Client: The target is MraZ, a bacterial transcriptional regulator, here from Anaerolineae.

Its sequence, possibly a single domain, is: MFFGQFDHNLDDKGRLTIPSQYRDLLADVAYITQGFDDNLMVIQGDEFDSLYHKIRSMKITDSHARDLARMLFGNAVKLEMDKAGRVLISPFLREAAHLNSAVKLIGLGPYFEIWSAENWSIKAAIMNDAAERADRFNDLDLTF

The starting 70-residue minibinder is: SEEDTDDLLMSLVAQMVARGINRDPELGASGLAVLDRLLSESPDTDFTRMMRRKARRFRRKLDEVQRARA

Structure prediction before any mutation:
């Protein structure tokens, strides 16, 4: 399971050093794709394959299945970690997530996210805003 | 497990809907259709009950956004 938050940097070739805590989890097959918040998602290969098979087994319309597949699989790339614990992030994925140098890695259990440090700071500030906290309570429907 | 895979997929699809509601309502609607389908095939657990509540809230928000664009 991927836990915790880590501050890291891309090198000038677009390689990210993986936190030592994550390296065994990525030692086999892993995938990287676009996330949902102008970020990236990294997931273990077995879990990603299970998602693929589940989506293919679903009885949903072709247009909905295609939209979901585009979001999860359309830009997915097999992630290969080198002996120094680094992974290359493609120019396309770096551009999609606005990655330059400073990044934040966020563990979410079955996967982790890679954010630009700047975008994560904006996201974290919004999550901590007192007005947003009040809106979240209203959205949770305190009447249940 | 299959239950863990279903829960992960529901969580990812919910993020797709949340992103899409104000930015790309067609994508939001596609995500909500997938979420509804997953929930219709899922057992009643604490997780799926929470996701059903989220789906209802998403549907309300999406309807509001689409009416405002009409």
């Amino acid at each position: 399971m991927f836990f915790g938050q880590f501050d890291h940097n891309l090198d000038d070739k677009g390689r990210l050093t993986i936190p030592s805590q994550y390296r065994d989890l990525l030692a086999d097959v892993a995938y990287i794709t676009q996330g949902f918040d102008d970020n990236l998602m990294v997931i273990q290969g077995d879990e990603f394959d299970s998602l693929y098979h589940k989506i293919r087994s679903m009885k949903i319309t072709d247009s909905h299945a295609r939209d979901l597949a585009r979001m999860l699989f359309g830009n997915a790339v097999k992630l290969e970690m080198d002996k120094a614990g680094r992974v290359l992030i493609s120019p396309f994925l770096r551009e999609a997530a606005h990655l330059n140098s400073a990044v934040k890695l966020i563990g979410l259990g079955p996967y982790f996210e890679i954010w630009s440090a700047e975008n994560w700071s904006i996201k974290a500030a919004i999550m901590n805003d007192a007005a947003e906290r009040a809106d979240r309570f209203n959205d949770l429907d305190l009447t249940f | 497990s299959e239950e863990d895979t279903d829960d992960l997929l529901m969580s990812l699809v919910a993020q797709m809907v949340a992103r899409g509601i104000n930015r790309d309502p067609e994508l939001g609607a596609s995500g909500l259709a997938v979420l509804d389908r997953l929930l219709s095939e899922s057992p009643d657990t604490d997780f799926t009950r929470m996701m059903r509540r989220k789906a209802r809230r998403f549907r309300r928000k999406l309807d509001e956004v689409q009416r405002a664009r009409a």

Where does it sit?

Consultant: Its first helix lies along a hydrophobic patch that includes the target's Phe36, Leu51, Leu68, Met71, Leu72 and Tyr111, bordered by charged Asp38, Glu47 and Lys54. Its second helix meets target Met58, His64 and Asp67. All structures and binding effects here are computed, and only experiments could confirm them.

Client: The first trial is M16F. Binder Met16 rests against target Phe36, Asp67, Leu68 and Met71. What happens?

Consultant: It is predicted to bind worse. Phe16 keeps only Phe36 and Met71, suggesting that in these surroundings a rigid ring fits less well than flexible methionine.

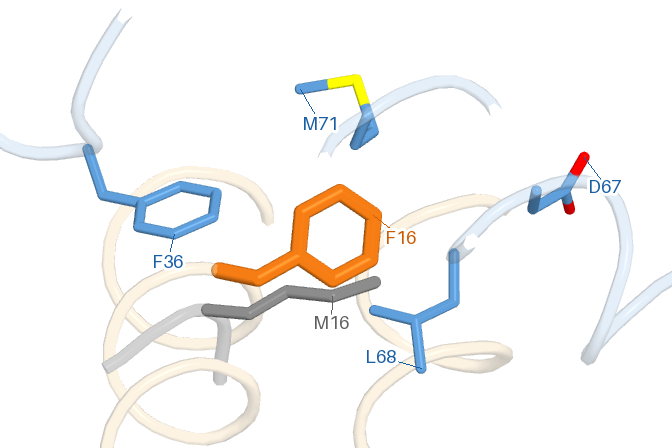
M16F beside target Phe36, Asp67, Leu68 and Met71, with the old side chain gray, the new one orange and target residues blue. The close-ups each come from a single predicted structure, whose polar contacts are dashed; some don't hold up in repeat predictions, and the text doesn't count them.

Client: What about L8Q with L12W? Leu8 touches target Glu47, Leu51, Pro110 and Tyr111, and Leu12 touches Phe36, Leu72 and Tyr111.

Consultant: That gives a large predicted loss, with no reliable placement of the binder. Glutamine may be too polar for this patch, or tryptophan too bulky.

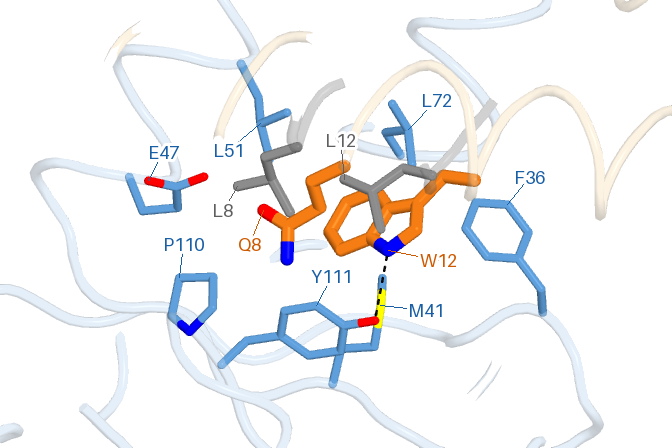
L8Q and L12W near target Phe36, Leu51, Pro110 and Tyr111.

Client: And D4R? Binder Asp4 has no lasting contact with the target.

Consultant: Predicted binding is improved, making this the current lead. Arg4 forms a salt bridge with target Glu47, probably replacing repulsion between like charges with attraction.

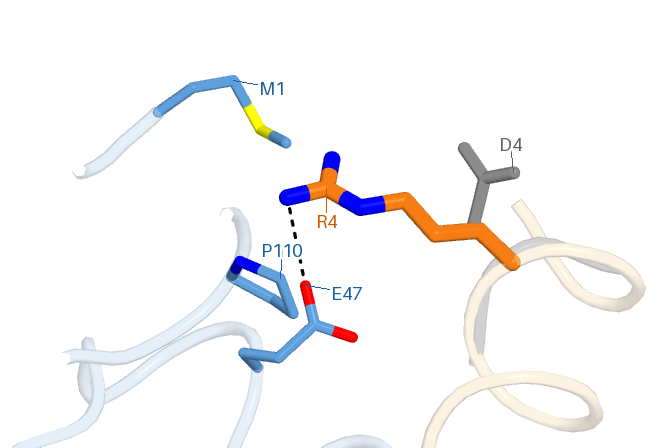
D4R near target Glu47 and Pro110.

Client: Next come R4Y, D6I and L8I. Arg4 and Asp6 pair with target Glu47 and Lys54, while Leu8 lies against Glu47, Leu51, Pro110 and Tyr111.

Consultant: The set is computed to be strongly unfavorable. Tyr4 and Ile6 still touch those charged partners but cannot form salt bridges, and Ile8 misses Tyr111. Any of these changes could contribute.

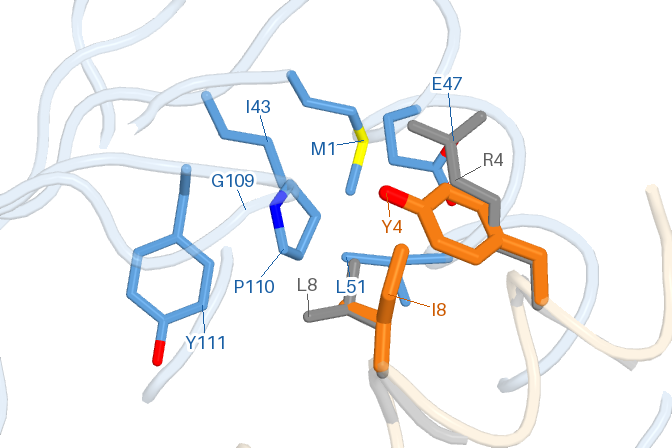
R4Y and L8I near target Glu47, Leu51, Pro110 and Tyr111.

Client: How do L9K, M16W and A33L fare? Leu9 meets target Leu51, Lys54 and Ile55; Met16 meets Asp67, Leu68 and Met71; Ala33 meets His64.

Consultant: Predicted binding is sharply reduced, and the binder's position becomes uncertain. Lys9 would bring charge to a greasy surface beside target Lys54, though the larger side chains at 16 and 33 might also interfere.

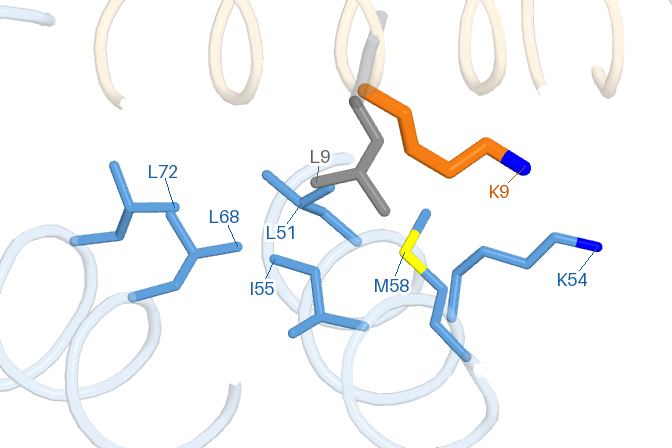
L9K near target Leu51, Lys54 and Ile55.

Client: What does M16F alone do in the current lead, where Met16 contacts target Asp67, Leu68 and Met71?

Consultant: The predicted loss is large. The ring reaches Phe36 and keeps Met71 but leaves Asp67 and Leu68, again suggesting an awkward fit in this setting.

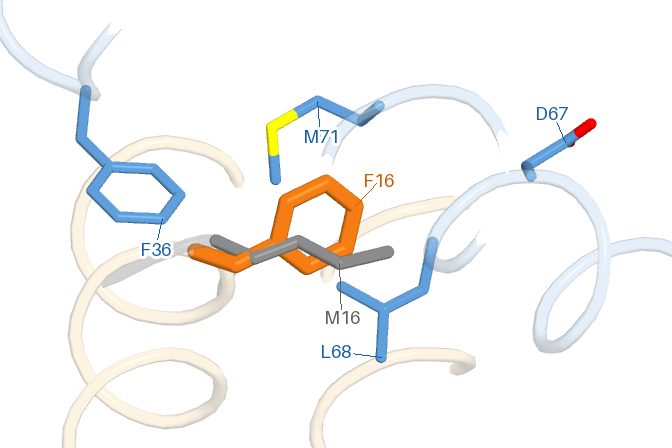
M16F near target Phe36, Asp67, Leu68 and Met71.

Client: Suppose L12F accompanies M16F. Leu12 sits against target Phe36, Leu72 and Tyr111, and Met16 against Asp67, Leu68 and Met71.

Consultant: The pair is predicted to bind worse. Phe12 adds target Met41 and Leu51, but Phe16 and binder Ser30 both lose Asp67. Those losses may outweigh the extra packing.

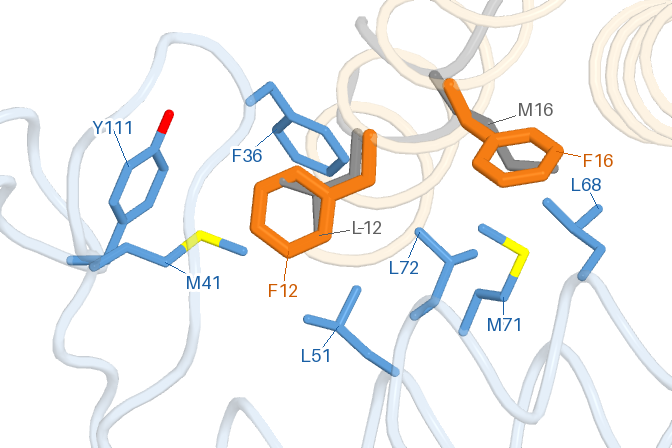
L12F and M16F near target Phe36, Met41, Leu51 and Met71.

Client: And L12F with V13A? Leu12 has those same partners, and Val13 touches target Leu68.

Consultant: This is a predicted gain and becomes the current lead. Phe12 keeps leucine's partners and adds target Met41, Ile43 and Leu51. Ala13 makes no steady contact, while binder Leu9 picks up Leu68. The ring plausibly fills the hydrophobic pocket more fully, although the two substitutions' contributions cannot be separated.

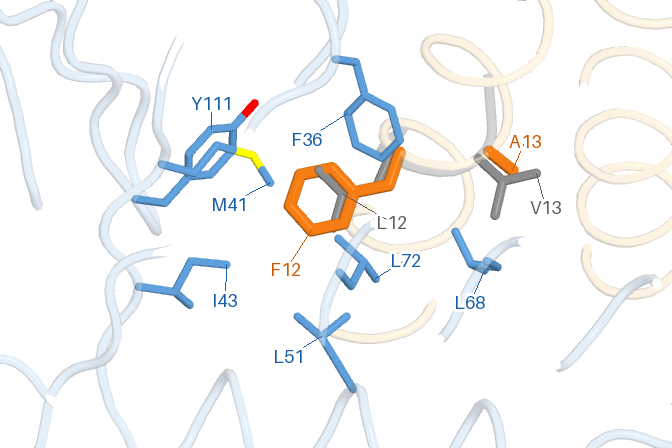
L12F and V13A near target Phe36, Met41, Ile43, Leu51 and Leu68.

Client: What about F12Y? Phe12 is now surrounded by target Phe36, Met41, Ile43, Leu51, Leu72 and Tyr111.

Consultant: It is predicted to bind much worse. Tyr12 hydrogen-bonds to the backbone of target Met71 but abandons Met41, Ile43, Leu51 and Tyr111. Accommodating the hydroxyl seems to pull the ring out of position.

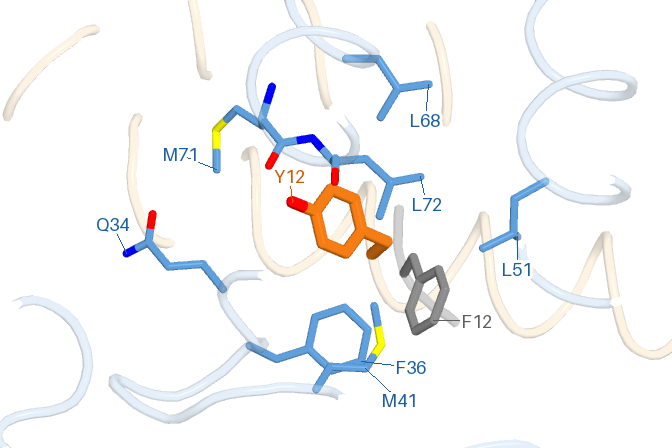
F12Y near target Phe36, Leu68, Met71 and Leu72.

Client: Take F12L, Q15E and M16F together. Phe12 occupies that pocket, Gln15 touches target Phe36 and hydrogen-bonds to Tyr111, and Met16 spans Phe36, Asp67, Leu68 and Met71.

Consultant: A large predicted loss follows. Leu12 reaches only Phe36, Met41 and Leu51, Glu15 loses the hydrogen bond, and Phe16 holds only Leu68 and Met71. Thinner packing is a likely cause.

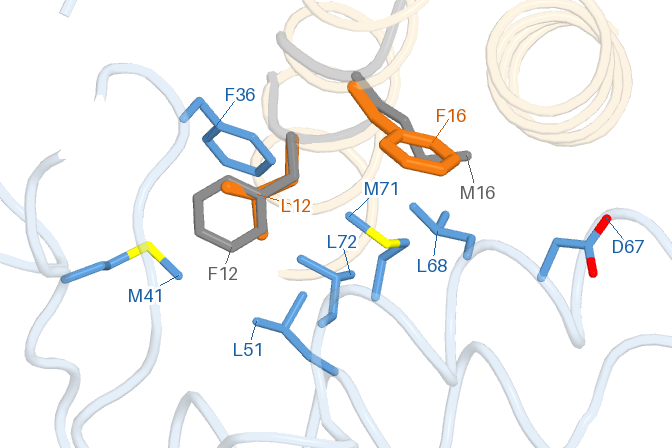
F12L and M16F near target Phe36, Met41, Leu51 and Met71.

Client: What of S11T, M16F and R37Q? Ser11 touches target Phe144, Met16 has the partners just named, and Arg37 lies along target Met58, Lys59 and Ile60.

Consultant: Predicted binding is essentially unchanged, so the current lead stays. Thr11 loses Phe144 and Gln37 loses Lys59, while Phe16 retains all of methionine's partners. The ring appears tolerable here, though opposing effects could be cancelling.

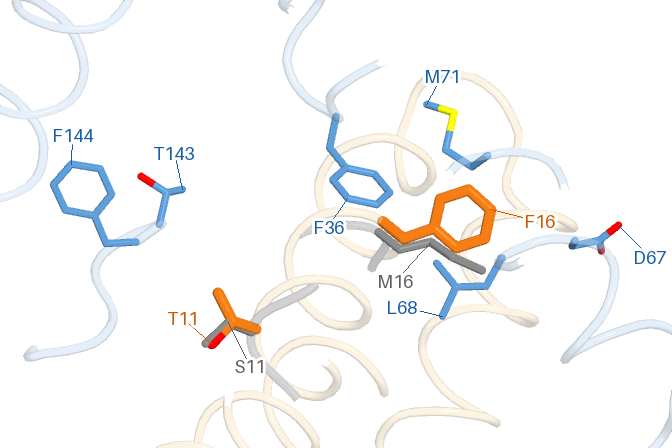
S11T and M16F near target Phe36, Asp67, Leu68, Met71 and Phe144.

Client: Then D6S and K54R? Asp6 pairs with the target's Lys54. The binder's own Lys54, in its third helix, grazes target Asp139 and Thr143.

Consultant: The predictions are about level, and neither is kept. Ser6 only brushes target Lys54, and binder Arg54 only brushes Thr143. The Asp6 salt bridge may therefore be dispensable.

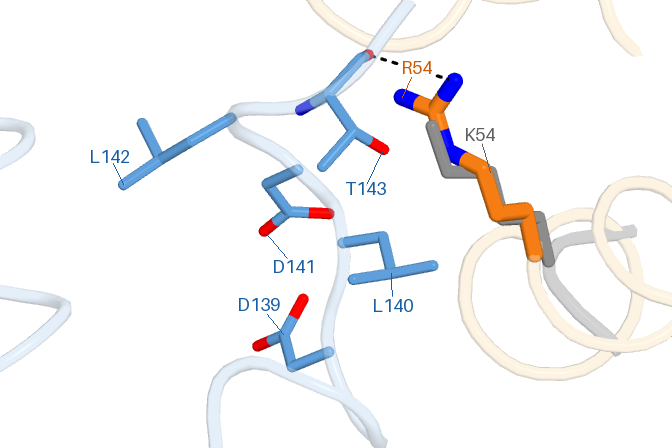
Binder K54R near target Asp139 and Thr143.

Client: How about A33S with L38W? In the second helix, Ala33 touches target His64 and Leu38 touches Met58.

Consultant: Together they are computed to be highly unfavorable. Both contacts persist and Trp38 adds target Leu68, but binder Leu9 loses Leu68, and binder Glu41 loses a salt bridge to target Lys54. Tryptophan may crowd its neighbors, though serine could share responsibility.

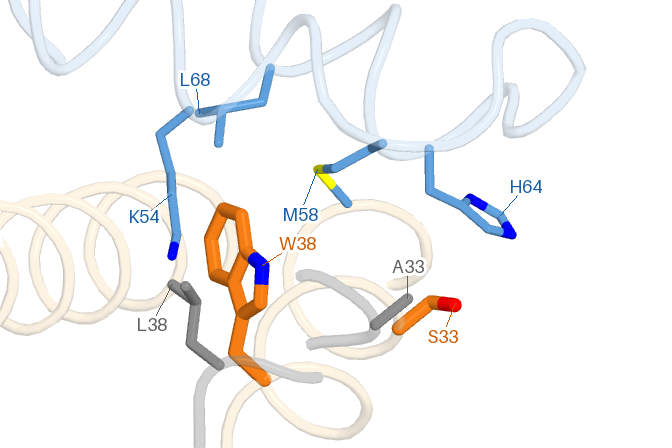
A33S and L38W near target Met58, His64 and Leu68.

Client: What does F12H do, with Phe12 starting in its hydrophobic pocket?

Consultant: Predicted binding is greatly reduced. His12 retains only target Phe36, Met41 and Leu72, and binder Arg4 and Thr5 lose their polar bonds to Glu47. As with tyrosine, a more polar ring seems ill suited to this pocket.

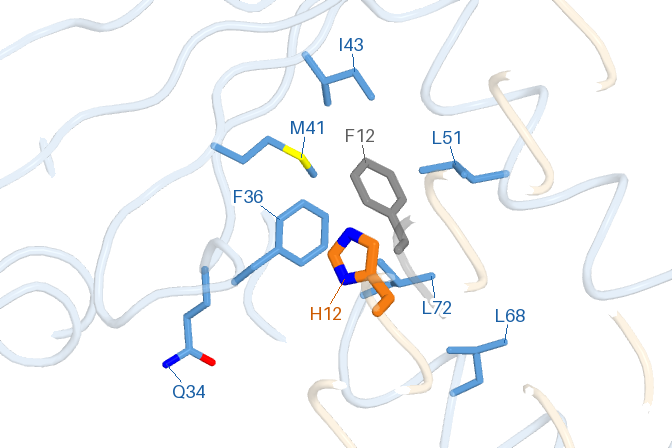
F12H near target Phe36, Met41, Ile43, Leu51 and Leu72.

Client: And T5N with L27H? Thr5 hydrogen-bonds to target Glu47 and rests on Ser50 and Leu51, while Leu27 touches Met71.

Consultant: The design is predicted to bind far worse, and no dependable bound arrangement emerges. Both substitutions remove nonpolar surface, which may matter, but there are no trustworthy contacts to check.

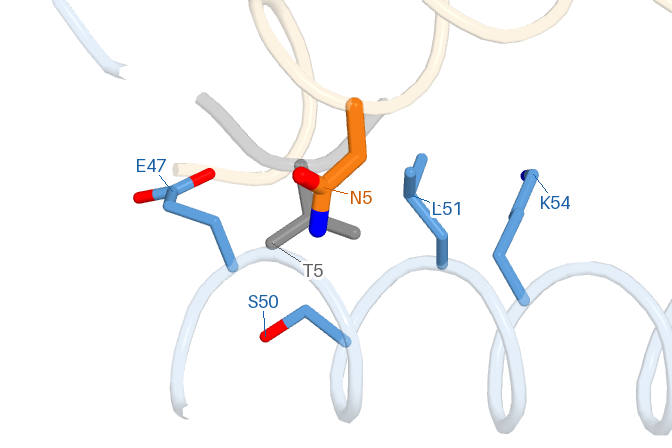
T5N near target Glu47, Ser50 and Leu51.

Client: Consider R19I and L27I. Arg19 lies on target Phe36, hydrogen-bonds to its backbone and pairs with Asp38. Leu27 touches Met71.

Consultant: The result is a predicted loss. Ile19 still touches Phe36 but cannot make either polar bond, and Ile27 shifts from Met71 to Asp67. Either change could be responsible.

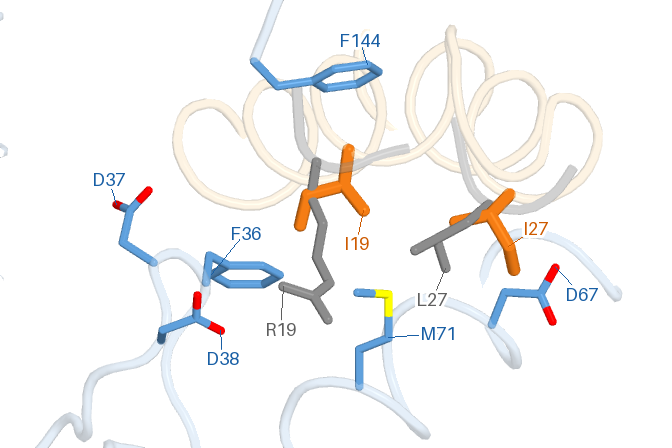
R19I and L27I near target Phe36, Asp38, Asp67 and Met71.

Client: What about T5N, D7Y and K54N? Thr5 engages target Glu47, Ser50 and Leu51, Asp7 has no steady partner, and binder Lys54 skims Asp139 and Thr143.

Consultant: This is computed to be unfavorable. Asn5 barely reaches threonine's partners, Tyr7 finds none, and Asn54 just grazes target Asp141. Weaker contact at position 5 is the likeliest explanation, though it is not isolated.

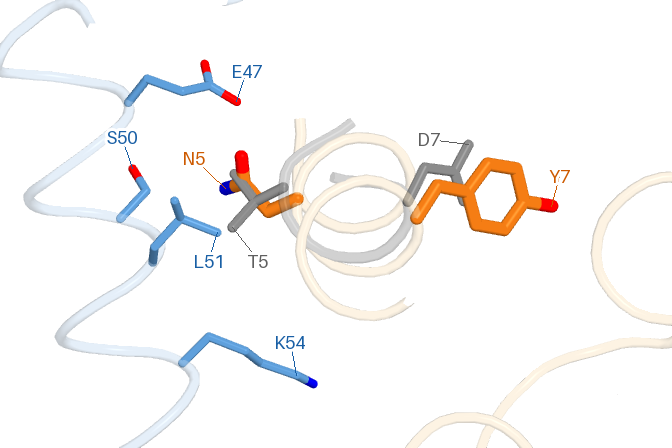
T5N and D7Y near target Glu47, Ser50, Leu51 and Lys54.

Client: And M16F, V17A and K54R? Met16 spans target Phe36, Asp67, Leu68 and Met71, Val17 has no steady partner, and binder Lys54 skims Asp139 and Thr143.

Consultant: This combination is predicted to bind better and becomes the current lead. Phe16 keeps all of methionine's partners, while Ala17 and Arg54 make no lasting target contact. Binder Arg19 gains Met71 but loses its polar bonds to Phe36 and Asp38. The contacts do not readily explain the gain, though a smaller neighbor at 17 might help the ring settle.

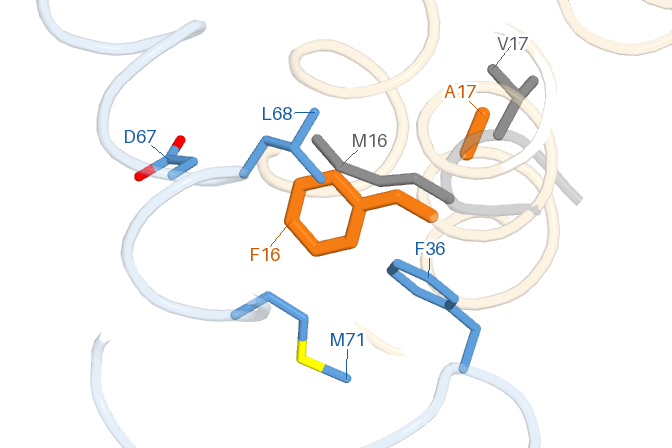
M16F and V17A near target Phe36, Asp67, Leu68 and Met71.

Client: Which design is best overall?

Consultant: That last one, carrying D4R, L12F, V13A, M16F, V17A and K54R. It shows a large predicted gain over the start, with a confidently modelled interface.

Its sequence is: SEERTDDLLMSFAAQFAARGINRDPELGASGLAVLDRLLSESPDTDFTRMMRRRARRFRRKLDEVQRARA

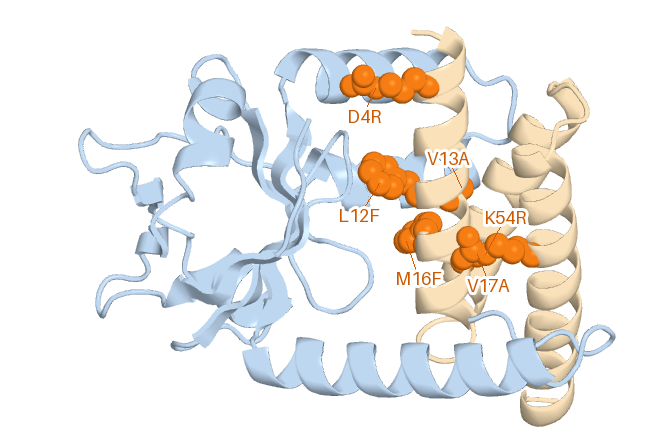
The final complex, with the target pale blue, the binder pale orange and side chains that differ from the start as orange spheres.

Client: So what does this target want from a binder?

Consultant: The predictions favor a hydrophobic face on the first helix, with Leu8 and Leu9 around target Leu51 and Phe12 in the pocket formed by Phe36, Met41, Ile43, Leu51, Leu72 and Tyr111. Position 16 takes methionine or, depending on its surroundings, phenylalanine, which fares best in a design with Phe12, Ala13 and Ala17.

At the edges, they favor Arg4 opposite target Glu47 and, less certainly, keeping Thr5 and Arg19. On the second helix, binder Ser30 hydrogen-bonds to target His64 and Asp67, while Val34 and Leu38 cover Met58.

They argue against polar rings at position 12. More tentatively, since these came in combinations, they discourage polar or charged residues at 8 and 9, and tryptophan at 12, 16 or 38.